# A nanobody against a Rhodoplanes elegans lysozyme inhibitor domain protein

The binder covers a sheet of strands and neighbouring loops on a C-type lysozyme inhibitor domain-containing protein from Rhodoplanes elegans. This surface has a hydrophobic middle, with charged side chains on one flank and a proline-bearing loop on the other.

Target: MYITASAIVISLVVAAGAQEGQRLSCTGAMIEPTALAKTPQTIQVTVKSGNVSVDAGGKTTDARVVSNNTIQLKFEAGDLVGEYFHYTGQLFIIYPSGHLAQMTCSKK

Starting nanobody: QVQLQESGGGLVQAGGSLRLSCAVSGITLSGAIVYWYRQAPGKQRELVAIISLGGMTRYADSAKGRFTISRDNTKNTVYLQMDNLKPEDTAVYYCNAFSGDSNYWGQGTQVTVSS

Co-folded model of the target and the binder:
Amino acid sequence: MYITASAIVISLVVAAGAQEGQRLSCTGAMIEPTALAKTPQTIQVTVKSGNVSVDAGGKTTDARVVSNNTIQLKFEAGDLVGEYFHYTGQLFIIYPSGHLAQMTCSKK
Amino acid sequence: QVQLQESGGGLVQAGGSLRLSCAVSGITLSGAIVYWYRQAPGKQRELVAIISLGGMTRYADSAKGRFTISRDNTKNTVYLQMDNLKPEDTAVYYCNAFSGDSNYWGQGTQVTVSS
């Protein structure tokens, strides 16, 4: 059962976008909006119950899922907006300050 | 070669409207995050608006309710609709695009709002 699912994979169920409990471990950079300085950044993203939990530097932000399909997961929390692209594994988060997190993620 | 070309600036009376365009060539806009900035003489450049890859938008407090950023990926162009303009909006307006690891700037377009 589990073994056969992992063998063929994957794939038939992916039509629904990111799954409940999906964890993403992301690394990349935070880009300052004015001077464009880049600093290393790591982010953990968890999909749960119509929300996304974004954990950066020990601070957790819960964001509402805006759309969740086979192309991308979009989410927002107040002034924060985020987009994760399934095919490339790329994550972009735009913060209220204008800072941009530009990340590459692996699924856990 | 990547180019960003702003247009649509000019002289307008307070209370008027302008629509700025940022035409992009050399990269596909759908893969880019685009910022509008402005800079008045003697001041630091400031953020005005952002539009994400998927069309989600953010605005600086000075722009909320008056300005609207949008994109048309079929024309590879980003717009900034500016309504109810004030003399304080007088500045050079720049578009800036992030695509991959690269950052691209336009030359800027002058907006002058007379009282």

Every structure and binding effect described here is computed, not measured. Numbering is sequential along each chain and follows no antibody scheme. Each step swaps binder residues in the reference, the best design so far.

## CDR1, CDR2 and the central strands

Step 1 puts alanine in place of Thr28, which has no lasting contact, and isoleucine in place of Leu53, which lies against target Phe85 and Phe92 and hydrogen-bonds through its backbone to target Glu83. Predicted affinity improves greatly, and both swaps enter the reference. Ile53 keeps the same partners, Ala28 stays uninvolved, and binder Arg58 gains a salt bridge to target Glu76. Isoleucine may fit the aromatic pair better, but neither swap is tested alone.

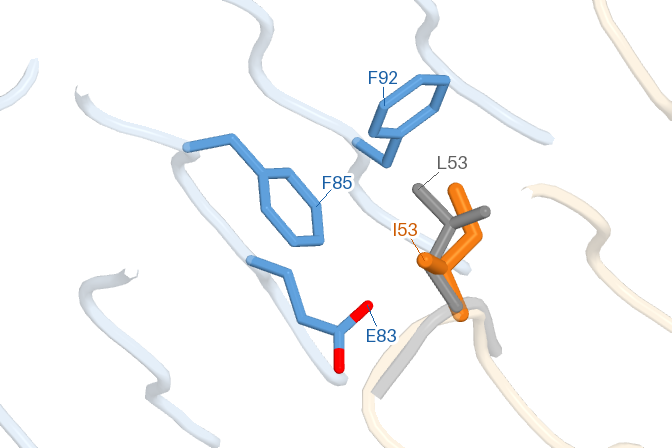
Isoleucine (new, orange) in place of Leu53 (old, gray), with target Glu83, Phe85 and Phe92 (blue). The close-ups each come from a single predicted structure, whose polar contacts are dashed; a bond that most other predictions lack is treated as absent in the text.

Step 2 puts asparagine in place of Tyr35 and leucine in place of Arg58. The tyrosine rests on target Pro33 and Gly98, hydrogen-bonding to the glycine's backbone, while the arginine reaches target Glu76, Gly78, Asp79 and Val81. Modelled binding is severely impaired. No reliable placement emerges, perhaps because both smaller residues give up contacts.

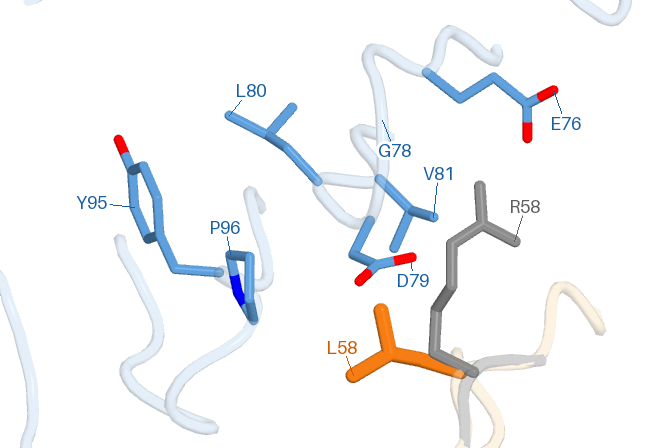
Leucine in place of Arg58, overlaid on the reference pose near target Glu76 and Asp79.

Step 3 tries tryptophan in place of Tyr35, lysine in place of Arg58, and alanine in place of Ser52, which hydrogen-bonds to target Glu83. The change is about neutral for predicted binding, so the reference stays. Trp35 keeps the tyrosine's hydrogen bond and touches target Pro33 and Leu100, Lys58 holds target Gly78 and Val81, and Ala52 makes only faint contact. A new backbone bond from binder Gly55 to target Glu83 may offset the missing serine hydroxyl.

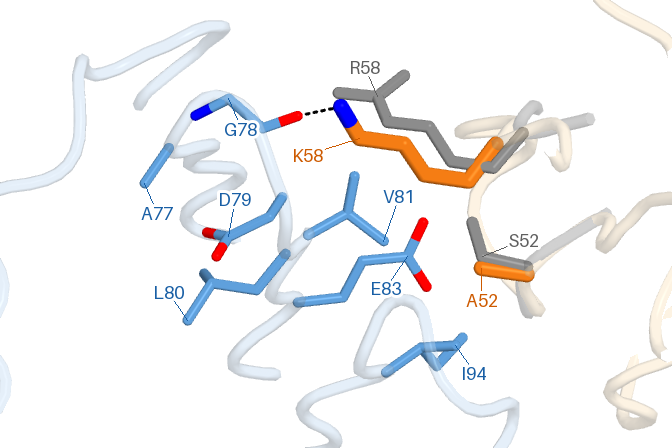
Lysine in place of Arg58 and alanine in place of Ser52, near target Gly78, Val81 and Glu83.

Step 4 returns leucine in place of Ile53 and puts leucine in place of Ile33, which sits on target Phe92, Ile94 and Leu100. The pair produces much weaker computed binding. The complex is uncertain, suggesting that side-chain shape matters here as well as hydrophobicity.

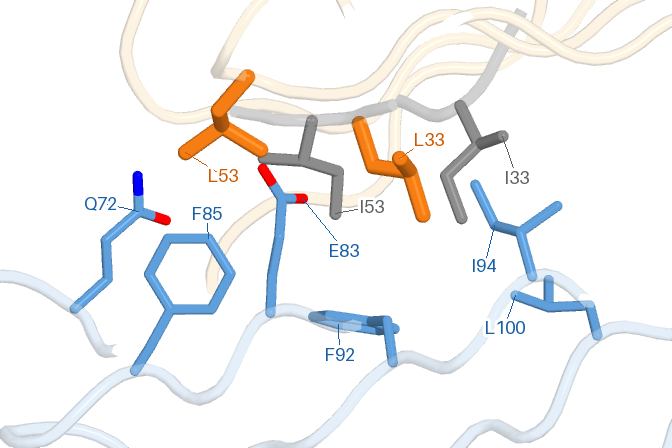
Leucines in place of Ile33 and Ile53, near target Phe85, Phe92 and Leu100.

Step 5 combines aspartate in place of Tyr35, histidine in place of Arg58, and alanine in place of Phe98, which covers target Ile31, Leu100 and Gln102. Against the reference, predicted binding is far inferior. The binder finds no dependable position, plausibly because so much contact surface is removed.

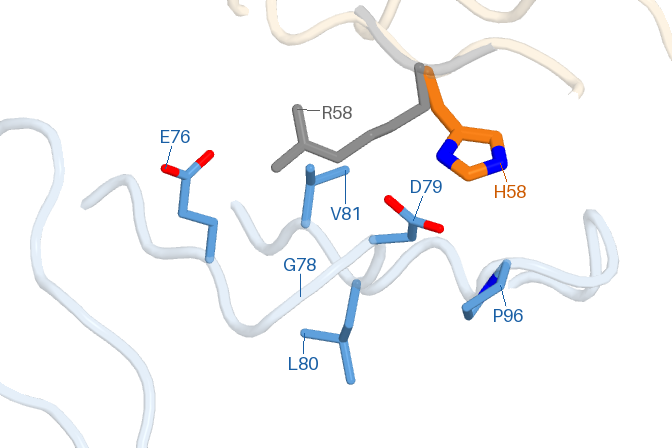
Histidine in place of Arg58, overlaid on the reference pose near target Glu76 and Asp79.

Step 6 puts serine in place of Tyr35 and tyrosine in place of Ile53, the neighbour of target Phe85 and Phe92. The variant is expected to bind far more weakly. Its placement is unresolved; serine may leave a gap while tyrosine crowds the phenylalanines.

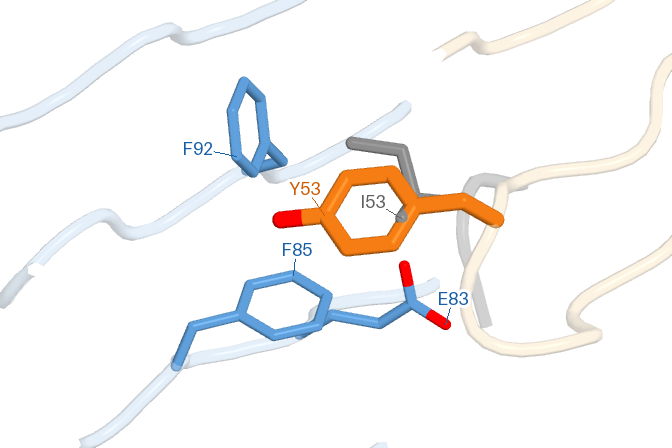
Tyrosine in place of Ile53, overlaid on the reference pose near target Phe85 and Phe92.

Step 7 puts valine in place of Tyr35 and asparagine in place of Ser52, the hydrogen-bond partners of target Gly98 and Glu83 respectively. Predicted affinity falls sharply. No trustworthy complex results, and valine's lack of a ring or hydroxyl may contribute.

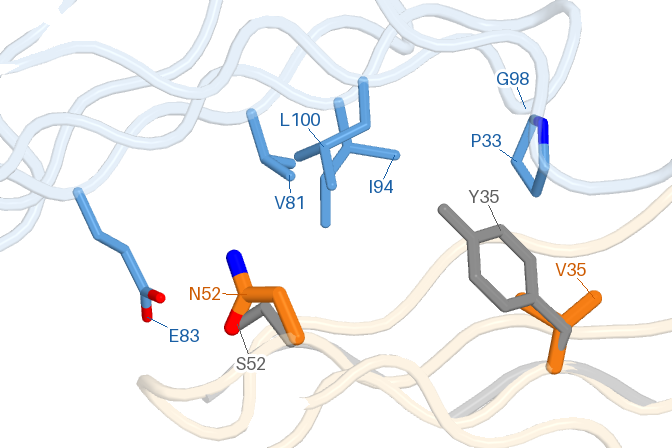
Valine in place of Tyr35 and asparagine in place of Ser52, overlaid on the reference pose near target Pro33 and Glu83.

Step 8 alters the same contacts with aspartate in place of Tyr35 and threonine in place of Ser52. Computed binding is heavily impaired, and the geometry is doubtful. Threonine keeps a hydroxyl, but a short carboxylate probably suits target Pro33 poorly.

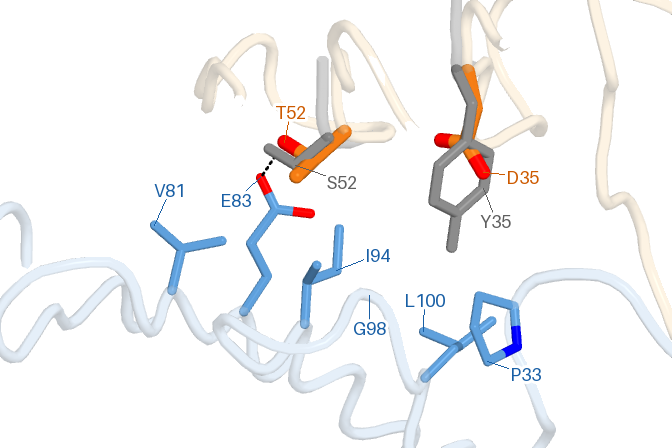
Aspartate in place of Tyr35 and threonine in place of Ser52, near target Pro33 and Glu83.

## The charged flank and the CDR3 edge

Step 9 puts threonine in place of Arg58, the partner of target Glu76, and alanine in place of Asp101, which grazes target Lys38 and Gln102. The change badly hurts predicted binding. Lost charge pairing is a possible cause, though there is no reliable structure to check.

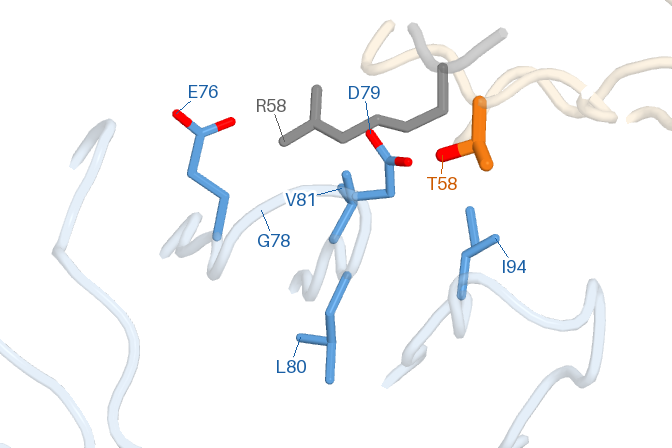
Threonine in place of Arg58, near target Glu76, Asp79 and Val81.

Step 10 brings threonine in place of Tyr35, tryptophan in place of Met56, and methionine in place of Asn103. Met56 lies across target Lys74, Val81 and Glu83, and Asn103 touches target Leu36. The result is much weaker modelled binding. Trp56 keeps the same neighbours and Met103 meets target Ile31, but Thr35 loses steady contact and binder Arg58 loses its salt bridge. These losses likely outweigh the new packing.

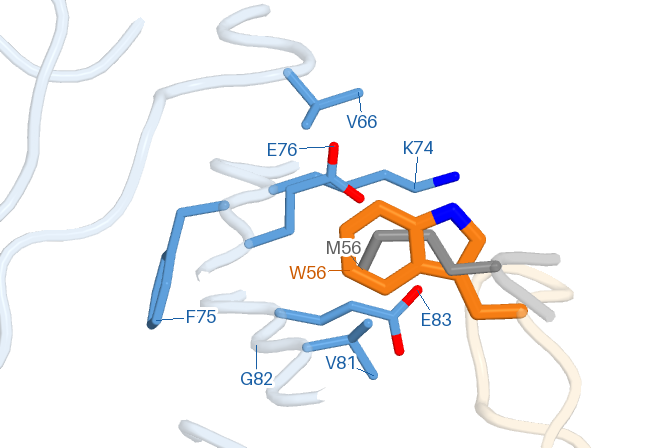
Tryptophan in place of Met56, near target Lys74, Val81 and Glu83.

Step 11 combines valine in place of Tyr35, tryptophan in place of Met56, and lysine in place of Gly54, whose backbone bonds to target Lys74 and Glu83. Predicted binding is far inferior to the reference's, with no settled arrangement. Besides the loss of the tyrosine, repulsion between the new lysine and target Lys74 may matter.

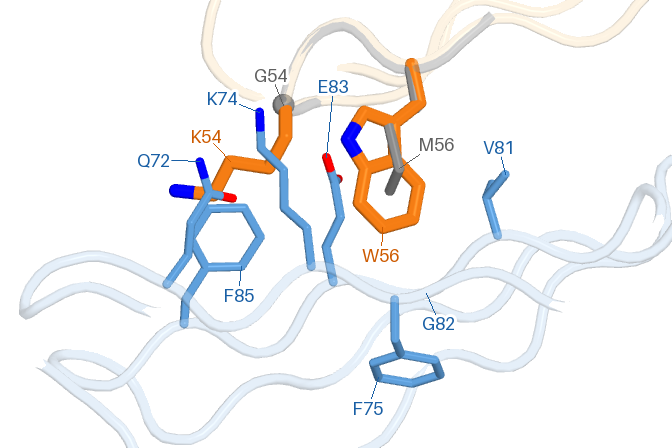
Tryptophan in place of Met56 and lysine in place of Gly54, overlaid on the reference pose near target Lys74 and Glu83.

Step 12 puts proline in place of that same Gly54 and asparagine in place of the loosely engaged Asp101. Far weaker binding is expected. The docking is uncertain; proline lacks a backbone amide hydrogen and restricts the turn, which could disrupt the glycine's bonds.

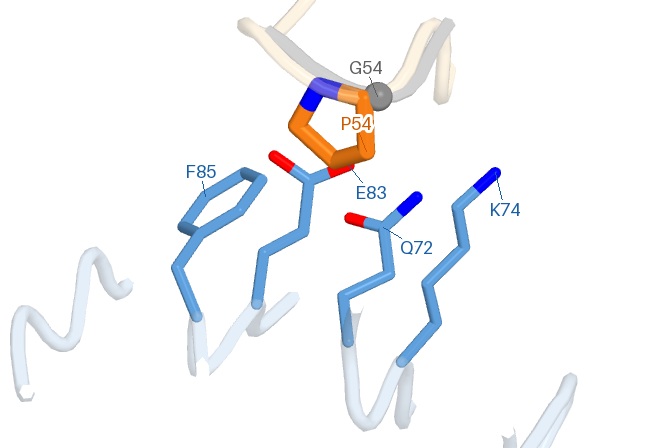
Proline in place of Gly54, overlaid on the reference pose near target Lys74 and Glu83.

Step 13 pairs lysine in place of the salt-bridging Arg58 with alanine in place of Asp101. Predicted affinity is greatly reduced. Yet Lys58 keeps the bridge to target Glu76 and most other contacts, and Ala101 still brushes target Lys38 and Gln102. The contacts do not explain so large a drop.

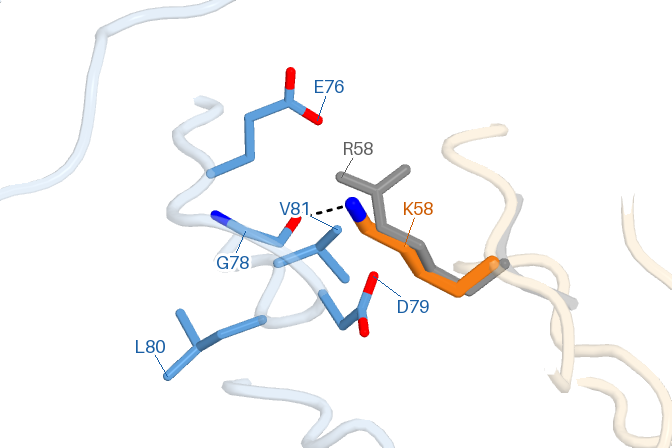
Lysine in place of Arg58, near target Glu76, Gly78 and Asp79.

Step 14 puts serine in place of Met56, beside target Lys74; serine in place of Asp101, beside target Lys38 and Gln102; and phenylalanine in place of Asn103, beside target Leu36. Modelled binding improves, and all three swaps join the reference. Ser56 hydrogen-bonds to target Lys74, Ser101 bonds to target Gln102 and through its backbone to target Lys38, and Phe103 covers target Ile31, Pro33 and Leu36. Small hydroxyls at polar sites and a ring on a nonpolar patch seem to outweigh contacts lost by binder Arg58 and Gly100, though no swap can be credited individually.

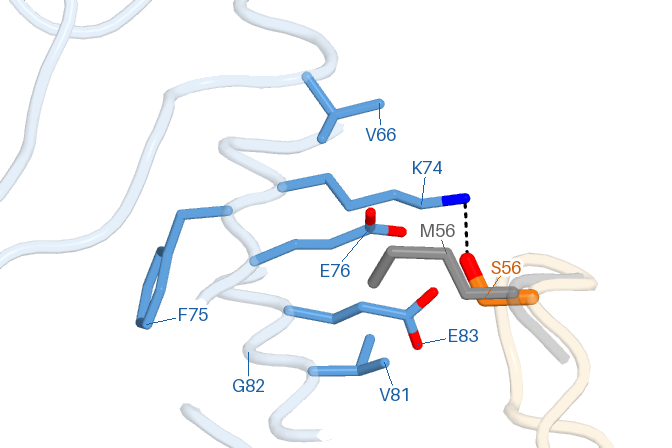
Serine in place of Met56, near target Lys74, Val81 and Glu83.

Step 15 puts isoleucine in place of Arg58, which now leans on target Asp79 and bonds to its backbone, and threonine in place of Ser102, which has no stable contact. The change helps predicted binding and becomes the reference. Ile58 settles against target Val81 and Ile94, while Thr102 remains unengaged. Extended hydrophobic packing is a plausible reason, although the swaps are not separated.

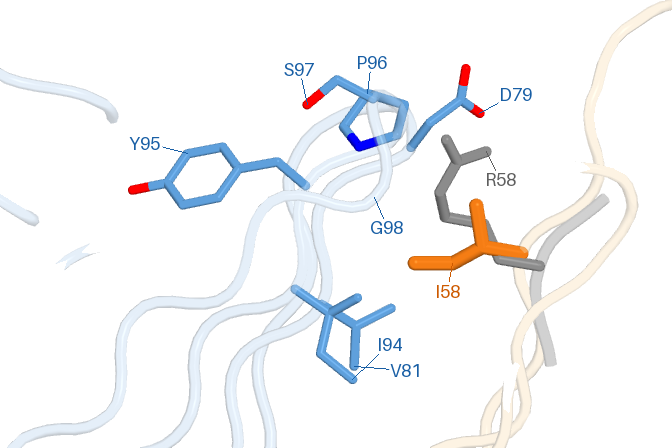
Isoleucine in place of Arg58, near target Asp79, Val81 and Ile94.

## The CDR3 rings and the CDR2 turn

Step 16 puts asparagine in place of Ser52, still bonded to target Glu83, and proline in place of Phe103, now on target Ile31 and Pro33. This produces much weaker computed binding and no credible placement. Asparagine may be too large, and proline may bend CDR3 while removing its aromatic contact there.

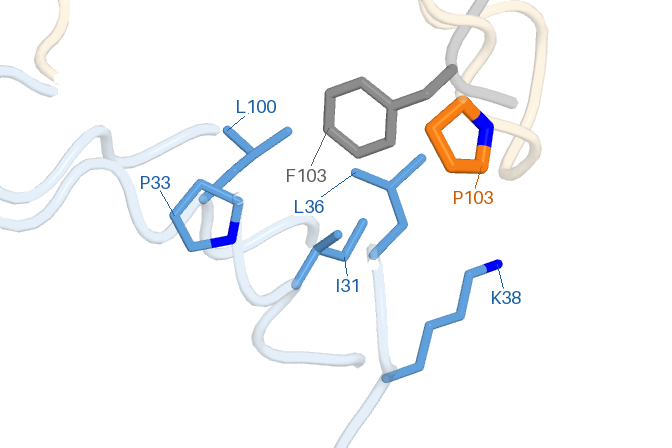
Proline in place of Phe103, near target Ile31 and Pro33.

Step 17 tries phenylalanine in place of Gly54, asparagine in place of Phe98, and tyrosine in place of Phe103. Both original rings touch target Ile31. Compared with the reference, predicted binding is far inferior. The complex is poorly defined, possibly through crowding at the turn and lost hydrophobic cover.

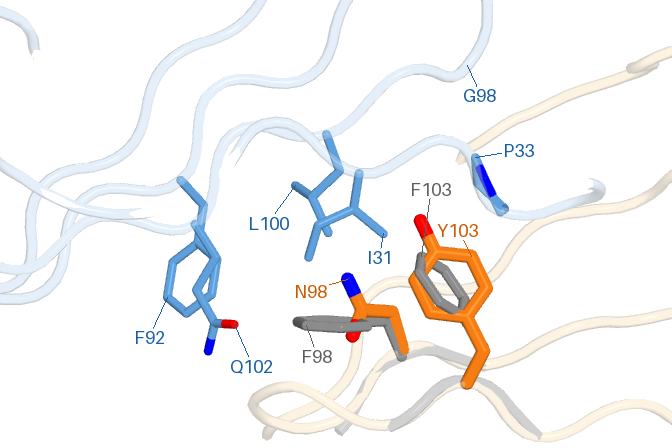
Tyrosine in place of Phe103 and asparagine in place of Phe98, overlaid on the reference pose near target Ile31 and Leu100.

Step 18 puts phenylalanine in place of Tyr35, alanine in place of Gly54, and isoleucine in place of Ser101, replacing three residues that hydrogen-bond to the target. The variant is expected to bind much more weakly. Phe35 keeps its packing but loses the bond to target Gly98, and Ile101 loses the bond to target Gln102, which binder Gly100 now engages. Ala54 retains its backbone bonds and presses on target Glu83. The missing hydroxyls are plausible causes, though the added methyl may also cost something.

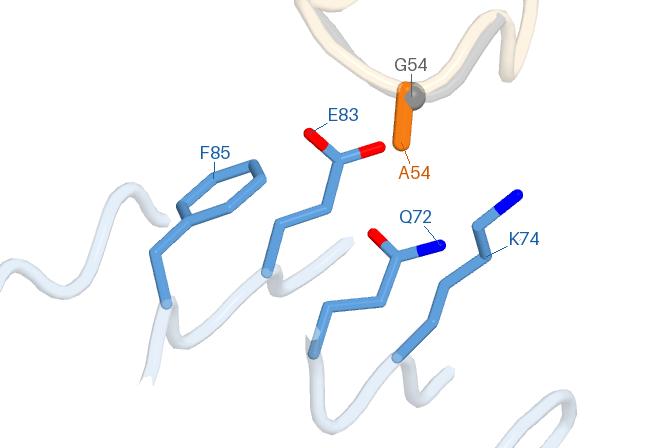
Alanine in place of Gly54, near target Lys74 and Glu83.

Step 19 puts glutamine in place of Ser52, next to target Glu83, and histidine in place of Phe98, over target Ile31, Leu100 and Gln102. Predicted affinity drops steeply, and no clear binding mode remains. Glutamine may be too long for its site and histidine too polar.

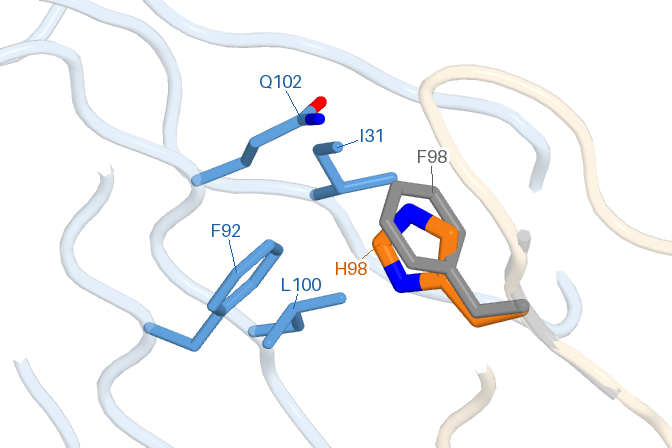
Histidine in place of Phe98, overlaid on the reference pose near target Ile31 and Leu100.

## The whole interface

The best design comes from step 15 and is predicted to bind far better than the start, in a confidently modelled complex. It carries Ala28, Ile53, Ser56, Ile58, Ser101, Thr102 and Phe103.

Final nanobody: QVQLQESGGGLVQAGGSLRLSCAVSGIALSGAIVYWYRQAPGKQRELVAIISIGGSTIYADSAKGRFTISRDNTKNTVYLQMDNLKPEDTAVYYCNAFSGSTFYWGQGTQVTVSS

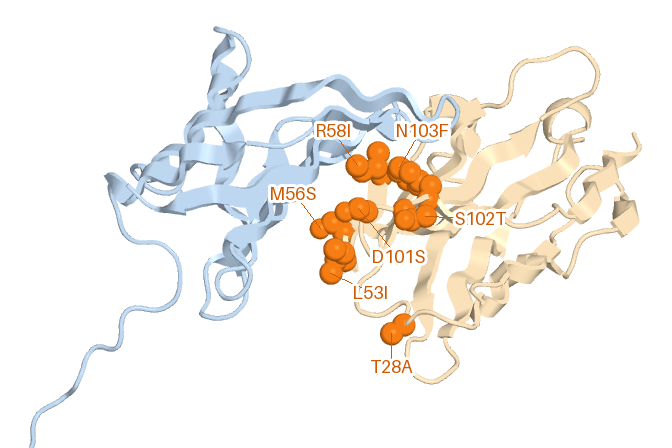
The final complex, with the target pale blue, the binder pale orange, and side chains that differ from the start as orange spheres.

The predictions favor branched hydrophobic side chains at binder positions 33, 50, 53 and 58, covering target Val81, Phe85, Phe92, Ile94 and Leu100. They favor rings at binder 98 and 103 around target Ile31, and at binder 35 an aromatic residue that both covers target Pro33 and hydrogen-bonds to target Gly98. Small residues suit the polar sites: binder Ser52, Gly54 and Ser56 at target Lys74 and Glu83, and binder Ser101 at target Gln102. Binder Lys64 adds a salt bridge to target Asp79.

They disfavor designs that shrink binder Tyr35, enlarge Ser52, replace Gly54, or make Phe98 smaller or more polar. Each of these swaps appears only alongside others, so the warnings rest on recurring patterns rather than isolated effects.